# Mutating an antibody against the thioesterase THEM4

A tryptophan lies on a β-strand of acyl-coenzyme A thioesterase THEM4 from Clostridia, in a surface rich in arginines and bordered by loops. That surface is the site for our antibody Fv.

Target: MRQSNNRCFGCGDANPIGLHMQFQQDGDFLCSEVVVGSEYEGYQGVVHGGIVSTLLDEIMANHLYALGYTVMTAELQVRFIHPVPAGETIRLSSRIRTINRHNLYEAEAWATLPDGRVAARGQAKMLPLK

Starting antibody: VH: QVQLVQSGPEVKKPGASVKVSCKASGYTSDKYSISWVRQAPGQGLEWLGWISGKDGKSNYAQKFQGRVTMTTDTSTSTASMELRSLRSDDTAVYYCARLTQLYDGGPRGDITTALDPWGQGTLVTVSS VL: DIQMTQSPVSLSASVGDRVTITCRASQSVDNFLNWYQQKPGRAPKLLIYYTSSLYTGGPSRFSGRGSETEFSLTISSLQPEDFATYYCQQVFDIPQTFGQGTKLEIK

Here is the predicted structure of the unmutated complex.
Amino acid sequence: MRQSNNRCFGCGDANPIGLHMQFQQDGDFLCSEVVVGSEYEGYQGVVHGGIVSTLLDEIMANHLYALGYTVMTAELQVRFIHPVPAGETIRLSSRIRTINRHNLYEAEAWATLPDGRVAARGQAKMLPLK
Amino acid sequence: QVQLVQSGPEVKKPGASVKVSCKASGYTSDKYSISWVRQAPGQGLEWLGWISGKDGKSNYAQKFQGRVTMTTDTSTSTASMELRSLRSDDTAVYYCARLTQLYDGGPRGDITTALDPWGQGTLVTVSS
Amino acid sequence: DIQMTQSPVSLSASVGDRVTITCRASQSVDNFLNWYQQKPGRAPKLLIYYTSSLYTGGPSRFSGRGSETEFSLTISSLQPEDFATYYCQQVFDIPQTFGQGTKLEIK
């Protein structure tokens, strides 16, 4: 899947502090498995909530980009359910909820832990560029 | 279609150990978590723990800490559970089950996880 | 640990009856609640996930409802193949605990 910017913090290969997300299509979902290291902790051993929010936002935006829509996030809503341990593999999943050429695109995303718990969920409202 | 096939029944004496295996067949190369659940005769379901097929990390129910070890072998698509220092109340059917991510499909739906499929079960009998 | 309590423990009913089984959590599990059906000598089968979603291939006479701490499974018109034991399971937090089960028997 082509990146929109090779220095993107989420998925850019050339960003030295980036998360380097890679995406795979799985039916209606876009998915990514990511390990977030201790350099992105909030509390000791726990990934900072802002980084979790970035992962959720990134997968939703890339999902729309993969479908041919260039968008900017207008609203991001995140619910944190469980702490995300640093150093563990987490699964990000995104689904497009609404494609509306009248200026609004809606997507959802989830972060799940290897033990099956849903650690966080996100919802985004996105607007097209031009 | 994915199937989990477990090793055959075991009869053990108190103090012994048992190892139950669980092999995935009809499965592509994905590495998933396996949960282990047991059911004593006439009783309900009891969660023992889970193990990640991806990195081998595991968590056990507190009741079984120190007595159980779960392992995976990705080259054979096999998960194993060993229960040590067996007692008569460890007599049960032991199940492996794959942890699966599901979407509820509704207009305000969400993602969850569930156990599907389950292995056929392995009867372990502990008697003196 | 989150305790899951089912009621009734057992139930006798006739073909064609409407049956409701309840499941209560000791603390909120959001909607992260699954239902399994188990016939004698068989492994459990996933029936309903996320409170109310019928798993693929499940009969439409099964429905689930609830949220947070109170959940129910309803069978609208019992068929002979529905006589089994039903378990709820919370998947909100680990350990992912089960209810003690409800045995549904033919009258």

Every structure and outcome here is a computed prediction, untested by experiment. H: and L: mark the antibody's heavy and light chains, each numbered sequentially, and residues without a prefix belong to the target. Each step mutates the template, meaning the best design so far.

## L:I94->L

L:I94, in CDR-L3, rests against D115 and R117 in a target loop. Does it matter where this side chain branches?

Predicted binding is unchanged, and the template stays. Leucine touches the same residues, so either shape seems to fit. Elsewhere, L:D30 gains a salt bridge to R121.

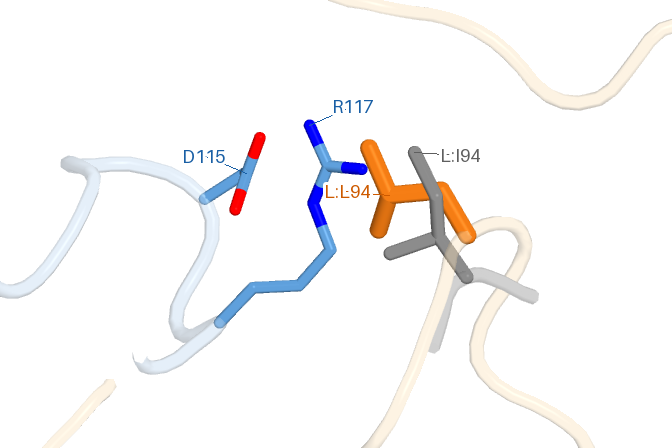
L:I94->L beside D115 and R117, with the old side chain gray, the new one orange and target residues blue. Throughout, dashed lines are the polar contacts of just the one model drawn; the discussion ignores those that don't recur across predictions.

## H:W50->Y + H:L99->F

H:W50 in CDR-H2 lies against P114 and D115, and H:L99 in CDR-H3 against D115 and G116. What comes of shrinking one and enlarging the other?

The model finds binding about as likely as before, so neither mutation is kept. Tyrosine preserves the tryptophan's contacts, while phenylalanine reaches only D115. H:Q101 gains a hydrogen bond to R91, and H:I111 loses touch with F29. These small shifts may offset each other.

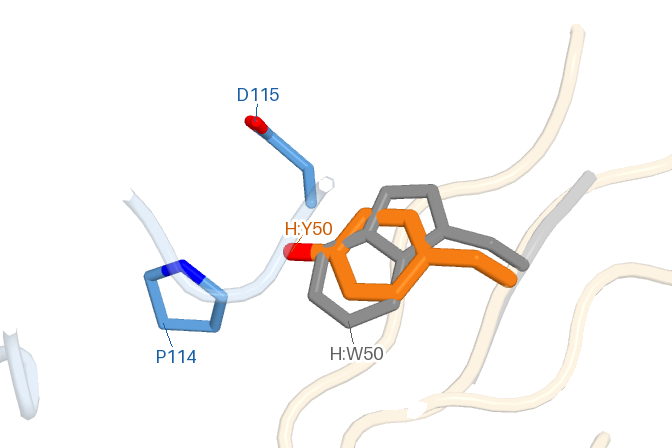
H:W50->Y next to P114 and D115.

## H:L99->I

Isoleucine is the same size as the leucine that meets D115 and G116, but branches nearer the backbone. Can so small a difference register?

It can: predicted binding is improved, and this becomes the template. H:I99 contacts only D115, so the contacts do not explain the gain. Perhaps β-branching steadies the base of CDR-H3.

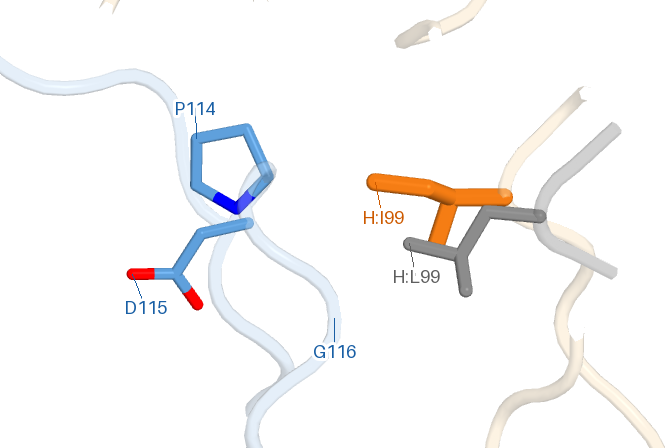
H:L99->I near P114, D115 and G116.

## H:I111->L + L:D30->G

H:I111 in CDR-H3 nestles against F29 and W110, while L:D30 in CDR-L1 pairs with R121 in this template. How does the antibody fare with the first reshaped and the second stripped of its side chain?

It is far less likely to bind, by the model, and the pair is discarded. The complex cannot be placed with confidence, so there are no new contacts to read. Disturbed hydrophobic packing, a lost charge or a more flexible loop could each contribute.

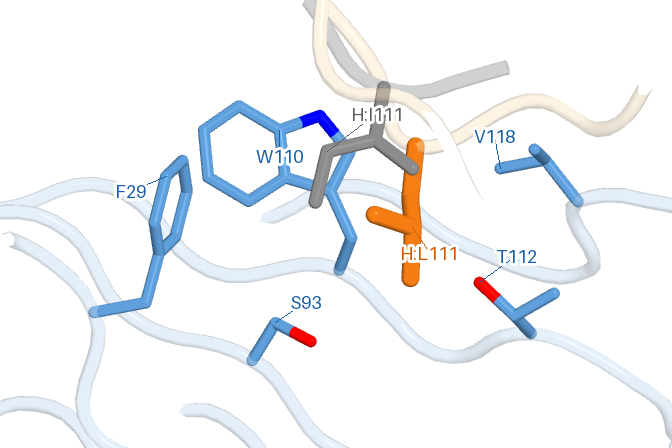
H:I111->L, overlaid on the earlier design's pose, among F29, S93, W110, T112 and V118.

## H:K54->T

H:K54 in CDR-H2 forms a salt bridge with E33 and leans on T89. What happens with a short, neutral residue there?

Predicted binding holds level, and the template is retained. Threonine only grazes E33 and T89. The bridge seems to be worth little, as is common where water competes for the charges.

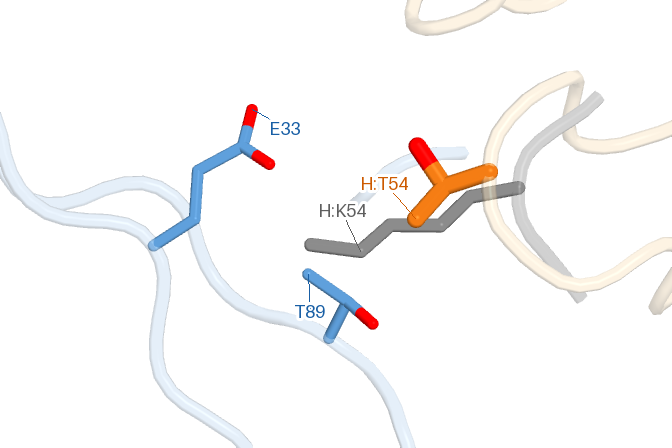
H:K54->T facing E33 and T89.

## L:I94->L with H:I99 present

L:I94 still lies against D115 and R117, and H:I99 now shares D115 with it. Does leucine behave differently in this setting?

Again the prediction hardly moves, and isoleucine stays. Leucine keeps the same partners, and L:Q96 adds a hydrogen bond to the D115 backbone without evident benefit.

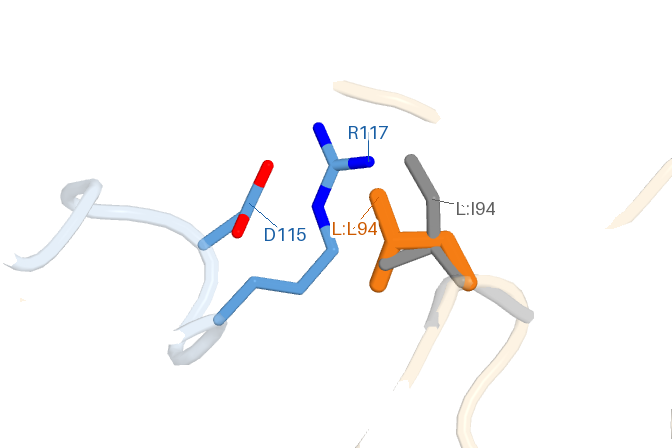
L:I94->L alongside D115 and R117.

## H:S33->I + H:K54->I

H:S33 in CDR-H1 hydrogen-bonds to the backbone of P114, and H:K54 meets E33 and T89. Can hydrophobic side chains take over these polar roles?

The pair is predicted to diminish binding and is dropped. H:I33 touches P114 without the hydrogen bond, H:I54 scarcely reaches E33 or T89, and L:Q96 bonds to the D115 backbone. Since threonine was tolerated at H:54, suspicion falls on H:33, though this step cannot separate them.

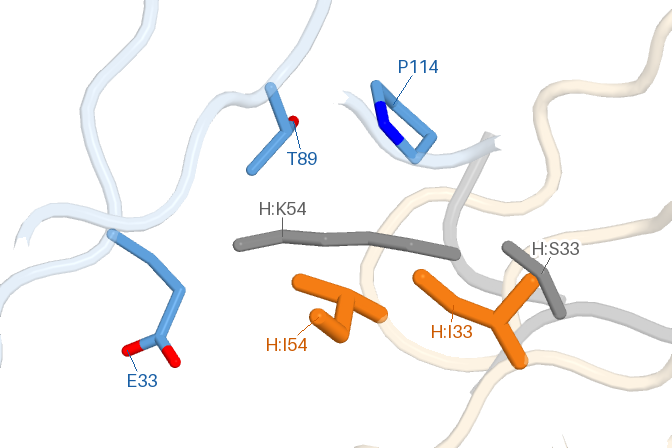
H:S33->I + H:K54->I with E33, T89 and P114.

## H:I99->P + H:D110->L

H:I99 touches D115. Farther along CDR-H3, H:D110 hydrogen-bonds to the target's W110 and forms a salt bridge with R121. What do proline and leucine make of these positions?

Predicted binding is sharply reduced, so the template stands. Proline has no lasting contact with the target, leucine lies against W110 and R121 without polar bonds, and H:Q101 loses its bond to S93. Proline may distort the loop, or leucine may suit its charged neighbor poorly.

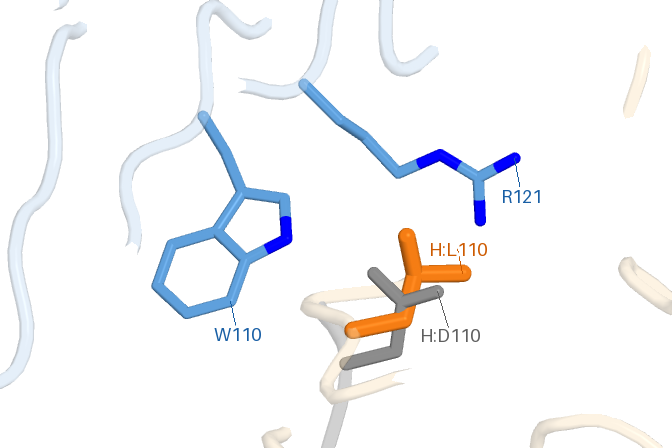
H:D110->L beside the target's W110 and R121.

## H:S33->L

Here the serine bonded to the P114 backbone changes alone. Is a larger, nonpolar residue a fair trade?

By the model, binding becomes much less likely, and serine stays. Leucine hardly meets P114. Although H:Y103 gains a bond to E108, H:K54 loses T89, H:I99 loses D115 and H:Q101 loses S93. Together with the isoleucine result, this suggests that bulk here sacrifices the hydrogen bond and sits badly against the target loop.

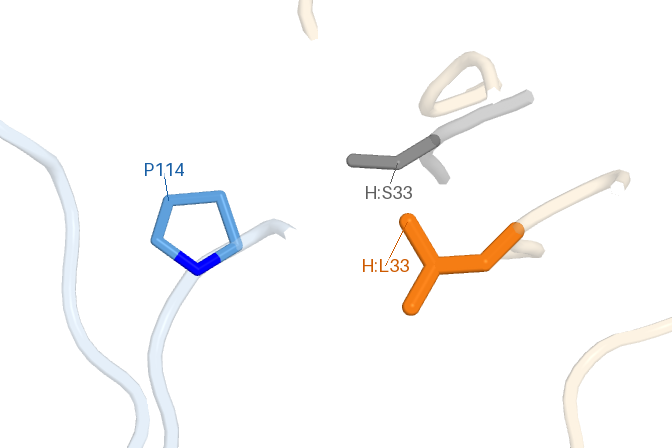
H:S33->L next to P114.

## H:I99->V

Valine keeps the β-branch of the isoleucine touching D115 but has one carbon fewer. Is branching enough?

Predicted binding is reduced, and valine is set aside. It leaves D115 and merely brushes G116. H:Y103 bonds to E108 and L:Q96 to the D115 backbone, but H:R108 comes near the like-charged R79. Reach apparently matters as well as branching.

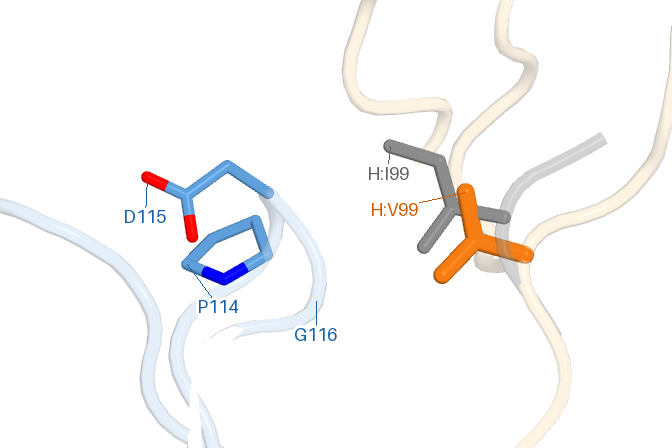
H:I99->V near P114, D115 and G116.

## H:Q101->I + L:F92->Y

H:Q101 in CDR-H3 hydrogen-bonds to S93 and T112. L:F92 in CDR-L3 lies on I81 and H82, with its backbone bonded to H82. What if the first loses its polar group while the second gains one?

The model sees no real difference, and the template continues. Isoleucine packs against R91 and T112, perhaps making up for the lost bonds. Tyrosine reproduces the phenylalanine's contacts, as their shared ring would suggest.

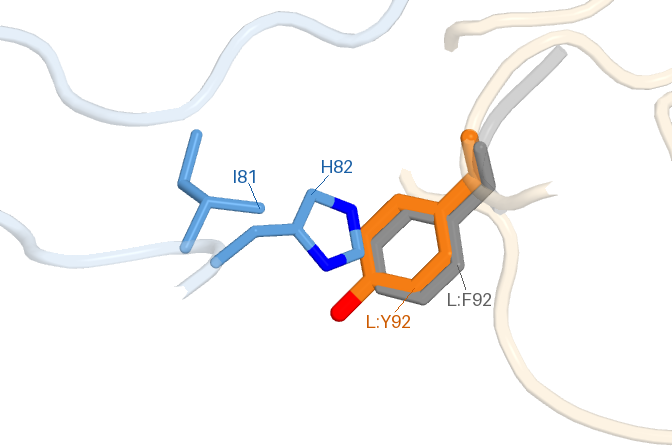
L:F92->Y against I81 and H82.

## H:D55->S + H:D110->G

H:D55 in CDR-H2 only skims T89, whereas H:D110 bonds to W110 and R121. What follows from removing both negative charges?

The pair is predicted to boost binding and becomes the new template. Serine makes no stable target contact, and glycine barely reaches W110, so direct contacts do not account for the result. Glycine might relax CDR-H3 or spare the cost of burying a charge, but neither mutation is tested alone.

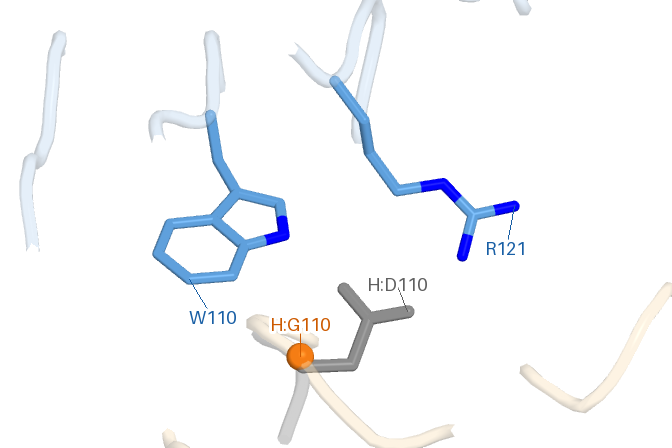
H:D110->G near the target's W110 and R121.

## L:D30->E

L:D30 now forms salt bridges with both R79 and R121. How does a longer acid compare?

Predicted binding is unchanged, so aspartate remains. Glutamate pairs only with R79, which suggests that a negative charge here need not engage both arginines.

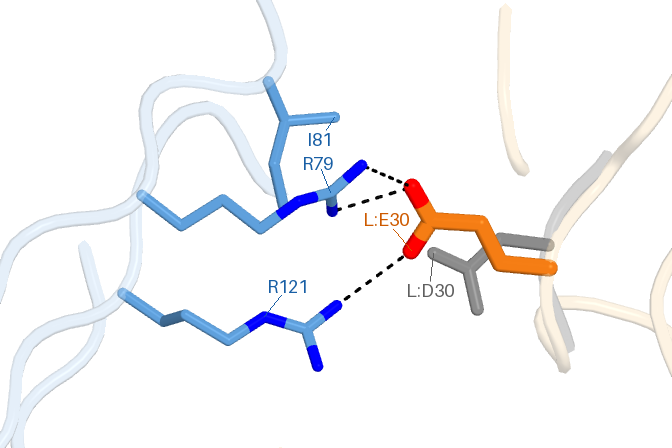
L:D30->E with R79, I81 and R121.

## H:Q101->Y + H:G110->E

H:Q101 bonds to S93 and T112, and H:G110 just grazes W110. What do an aromatic ring and a restored acid bring?

This antibody is less likely to bind, by the model, and is not carried forward. Tyrosine rests on R91 and T112 and glutamate bridges to R121, but H:Y103 loses its packing against W110. Either larger side chain could be displacing the loop from the tryptophan.

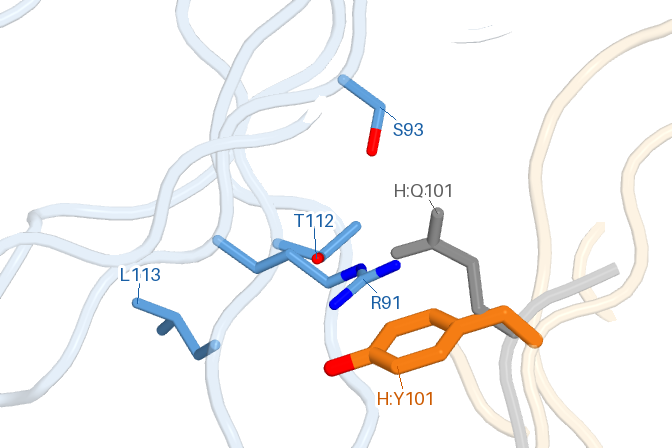
H:Q101->Y among R91, S93, T112 and L113.

## H:I99->F

Phenylalanine earlier replaced leucine here as part of a pair. How does it do alone, against the isoleucine that touches D115?

Predicted binding falls, and H:I99 is kept. The ring makes only glancing contact with D115. H:Q101 trades its S93 bond for one to R91, L:Q96 bonds to the D115 backbone, and H:K31 approaches the like-charged R91. With valine also falling short, the position seems to prefer isoleucine's particular size and shape.

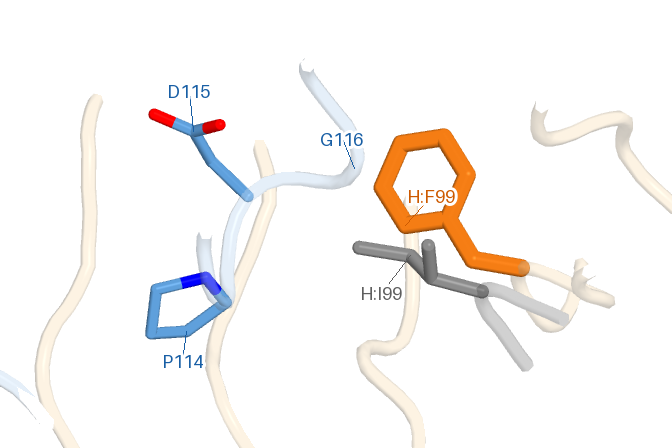
H:I99->F near P114, D115 and G116.

## H:Y103->W + L:I94->Y

H:Y103 in CDR-H3 packs against F29, R95 and W110 and hydrogen-bonds to R95. L:I94 lies on D115 and R117. Is there room for larger residues at both?

The model predicts a steep drop in binding, and both mutations are rejected. H:W103 keeps F29 and R95 but loses W110 and the hydrogen bond. L:Y94 retains only R117, while L:Q96 bonds to the D115 backbone. Both rings may be too bulky, though their separate costs are unknown.

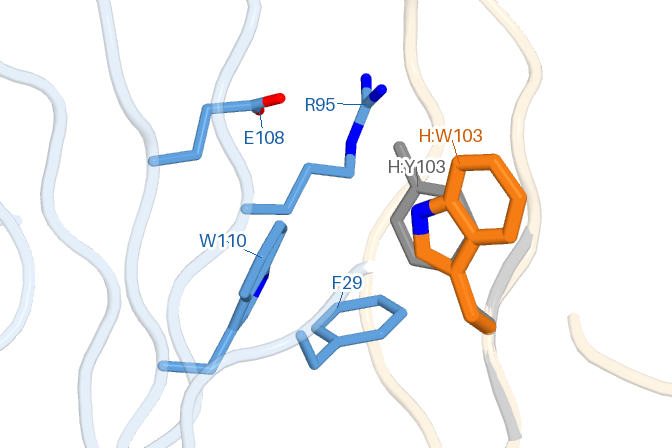
H:Y103->W with F29, R95, E108 and W110.

## What this target wants

The best design carries H:D55->S + H:L99->I + H:D110->G. It is predicted to bind better than the starting antibody, and its interface is modelled with confidence.

Final antibody: VH: QVQLVQSGPEVKKPGASVKVSCKASGYTSDKYSISWVRQAPGQGLEWLGWISGKSGKSNYAQKFQGRVTMTTDTSTSTASMELRSLRSDDTAVYYCARITQLYDGGPRGGITTALDPWGQGTLVTVSS VL: DIQMTQSPVSLSASVGDRVTITCRASQSVDNFLNWYQQKPGRAPKLLIYYTSSLYTGGPSRFSGRGSETEFSLTISSLQPEDFATYYCQQVFDIPQTFGQGTKLEIK

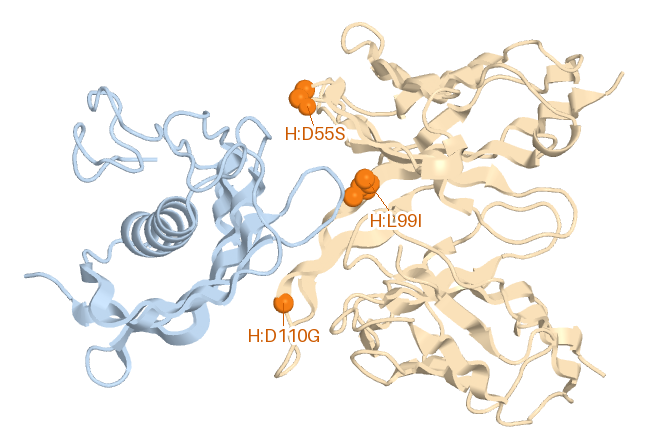
The whole final complex, with the target pale blue, the antibody pale orange and the side chains that differ from the start as orange spheres.

On the strands, the predictions favor covering F29 and W110 with tyrosine at H:103 and isoleucine at H:111, although each was only changed alongside another residue. Along the loop from P114 to V118, they favor a small hydrogen-bonding serine at H:33, isoleucine at H:99, an aromatic ring at H:50, and isoleucine or leucine at L:94. H:T113 and L:F32 also hold this loop but were never varied.

The light chain offers a ring at L:92 to I81 and H82, and acids to the arginines: L:D93 for R117, and aspartate or glutamate at L:30 for R79. Yet salt bridges alone are a poor guide. The one from H:K54 appears dispensable, and the one from H:D110 is absent from the best design, which has glycine there together with serine at H:55.

The predictions argue against bulky nonpolar residues at H:33, against shrinking or enlarging H:I99, and against combinations that pull H:Y103 away from the target's W110.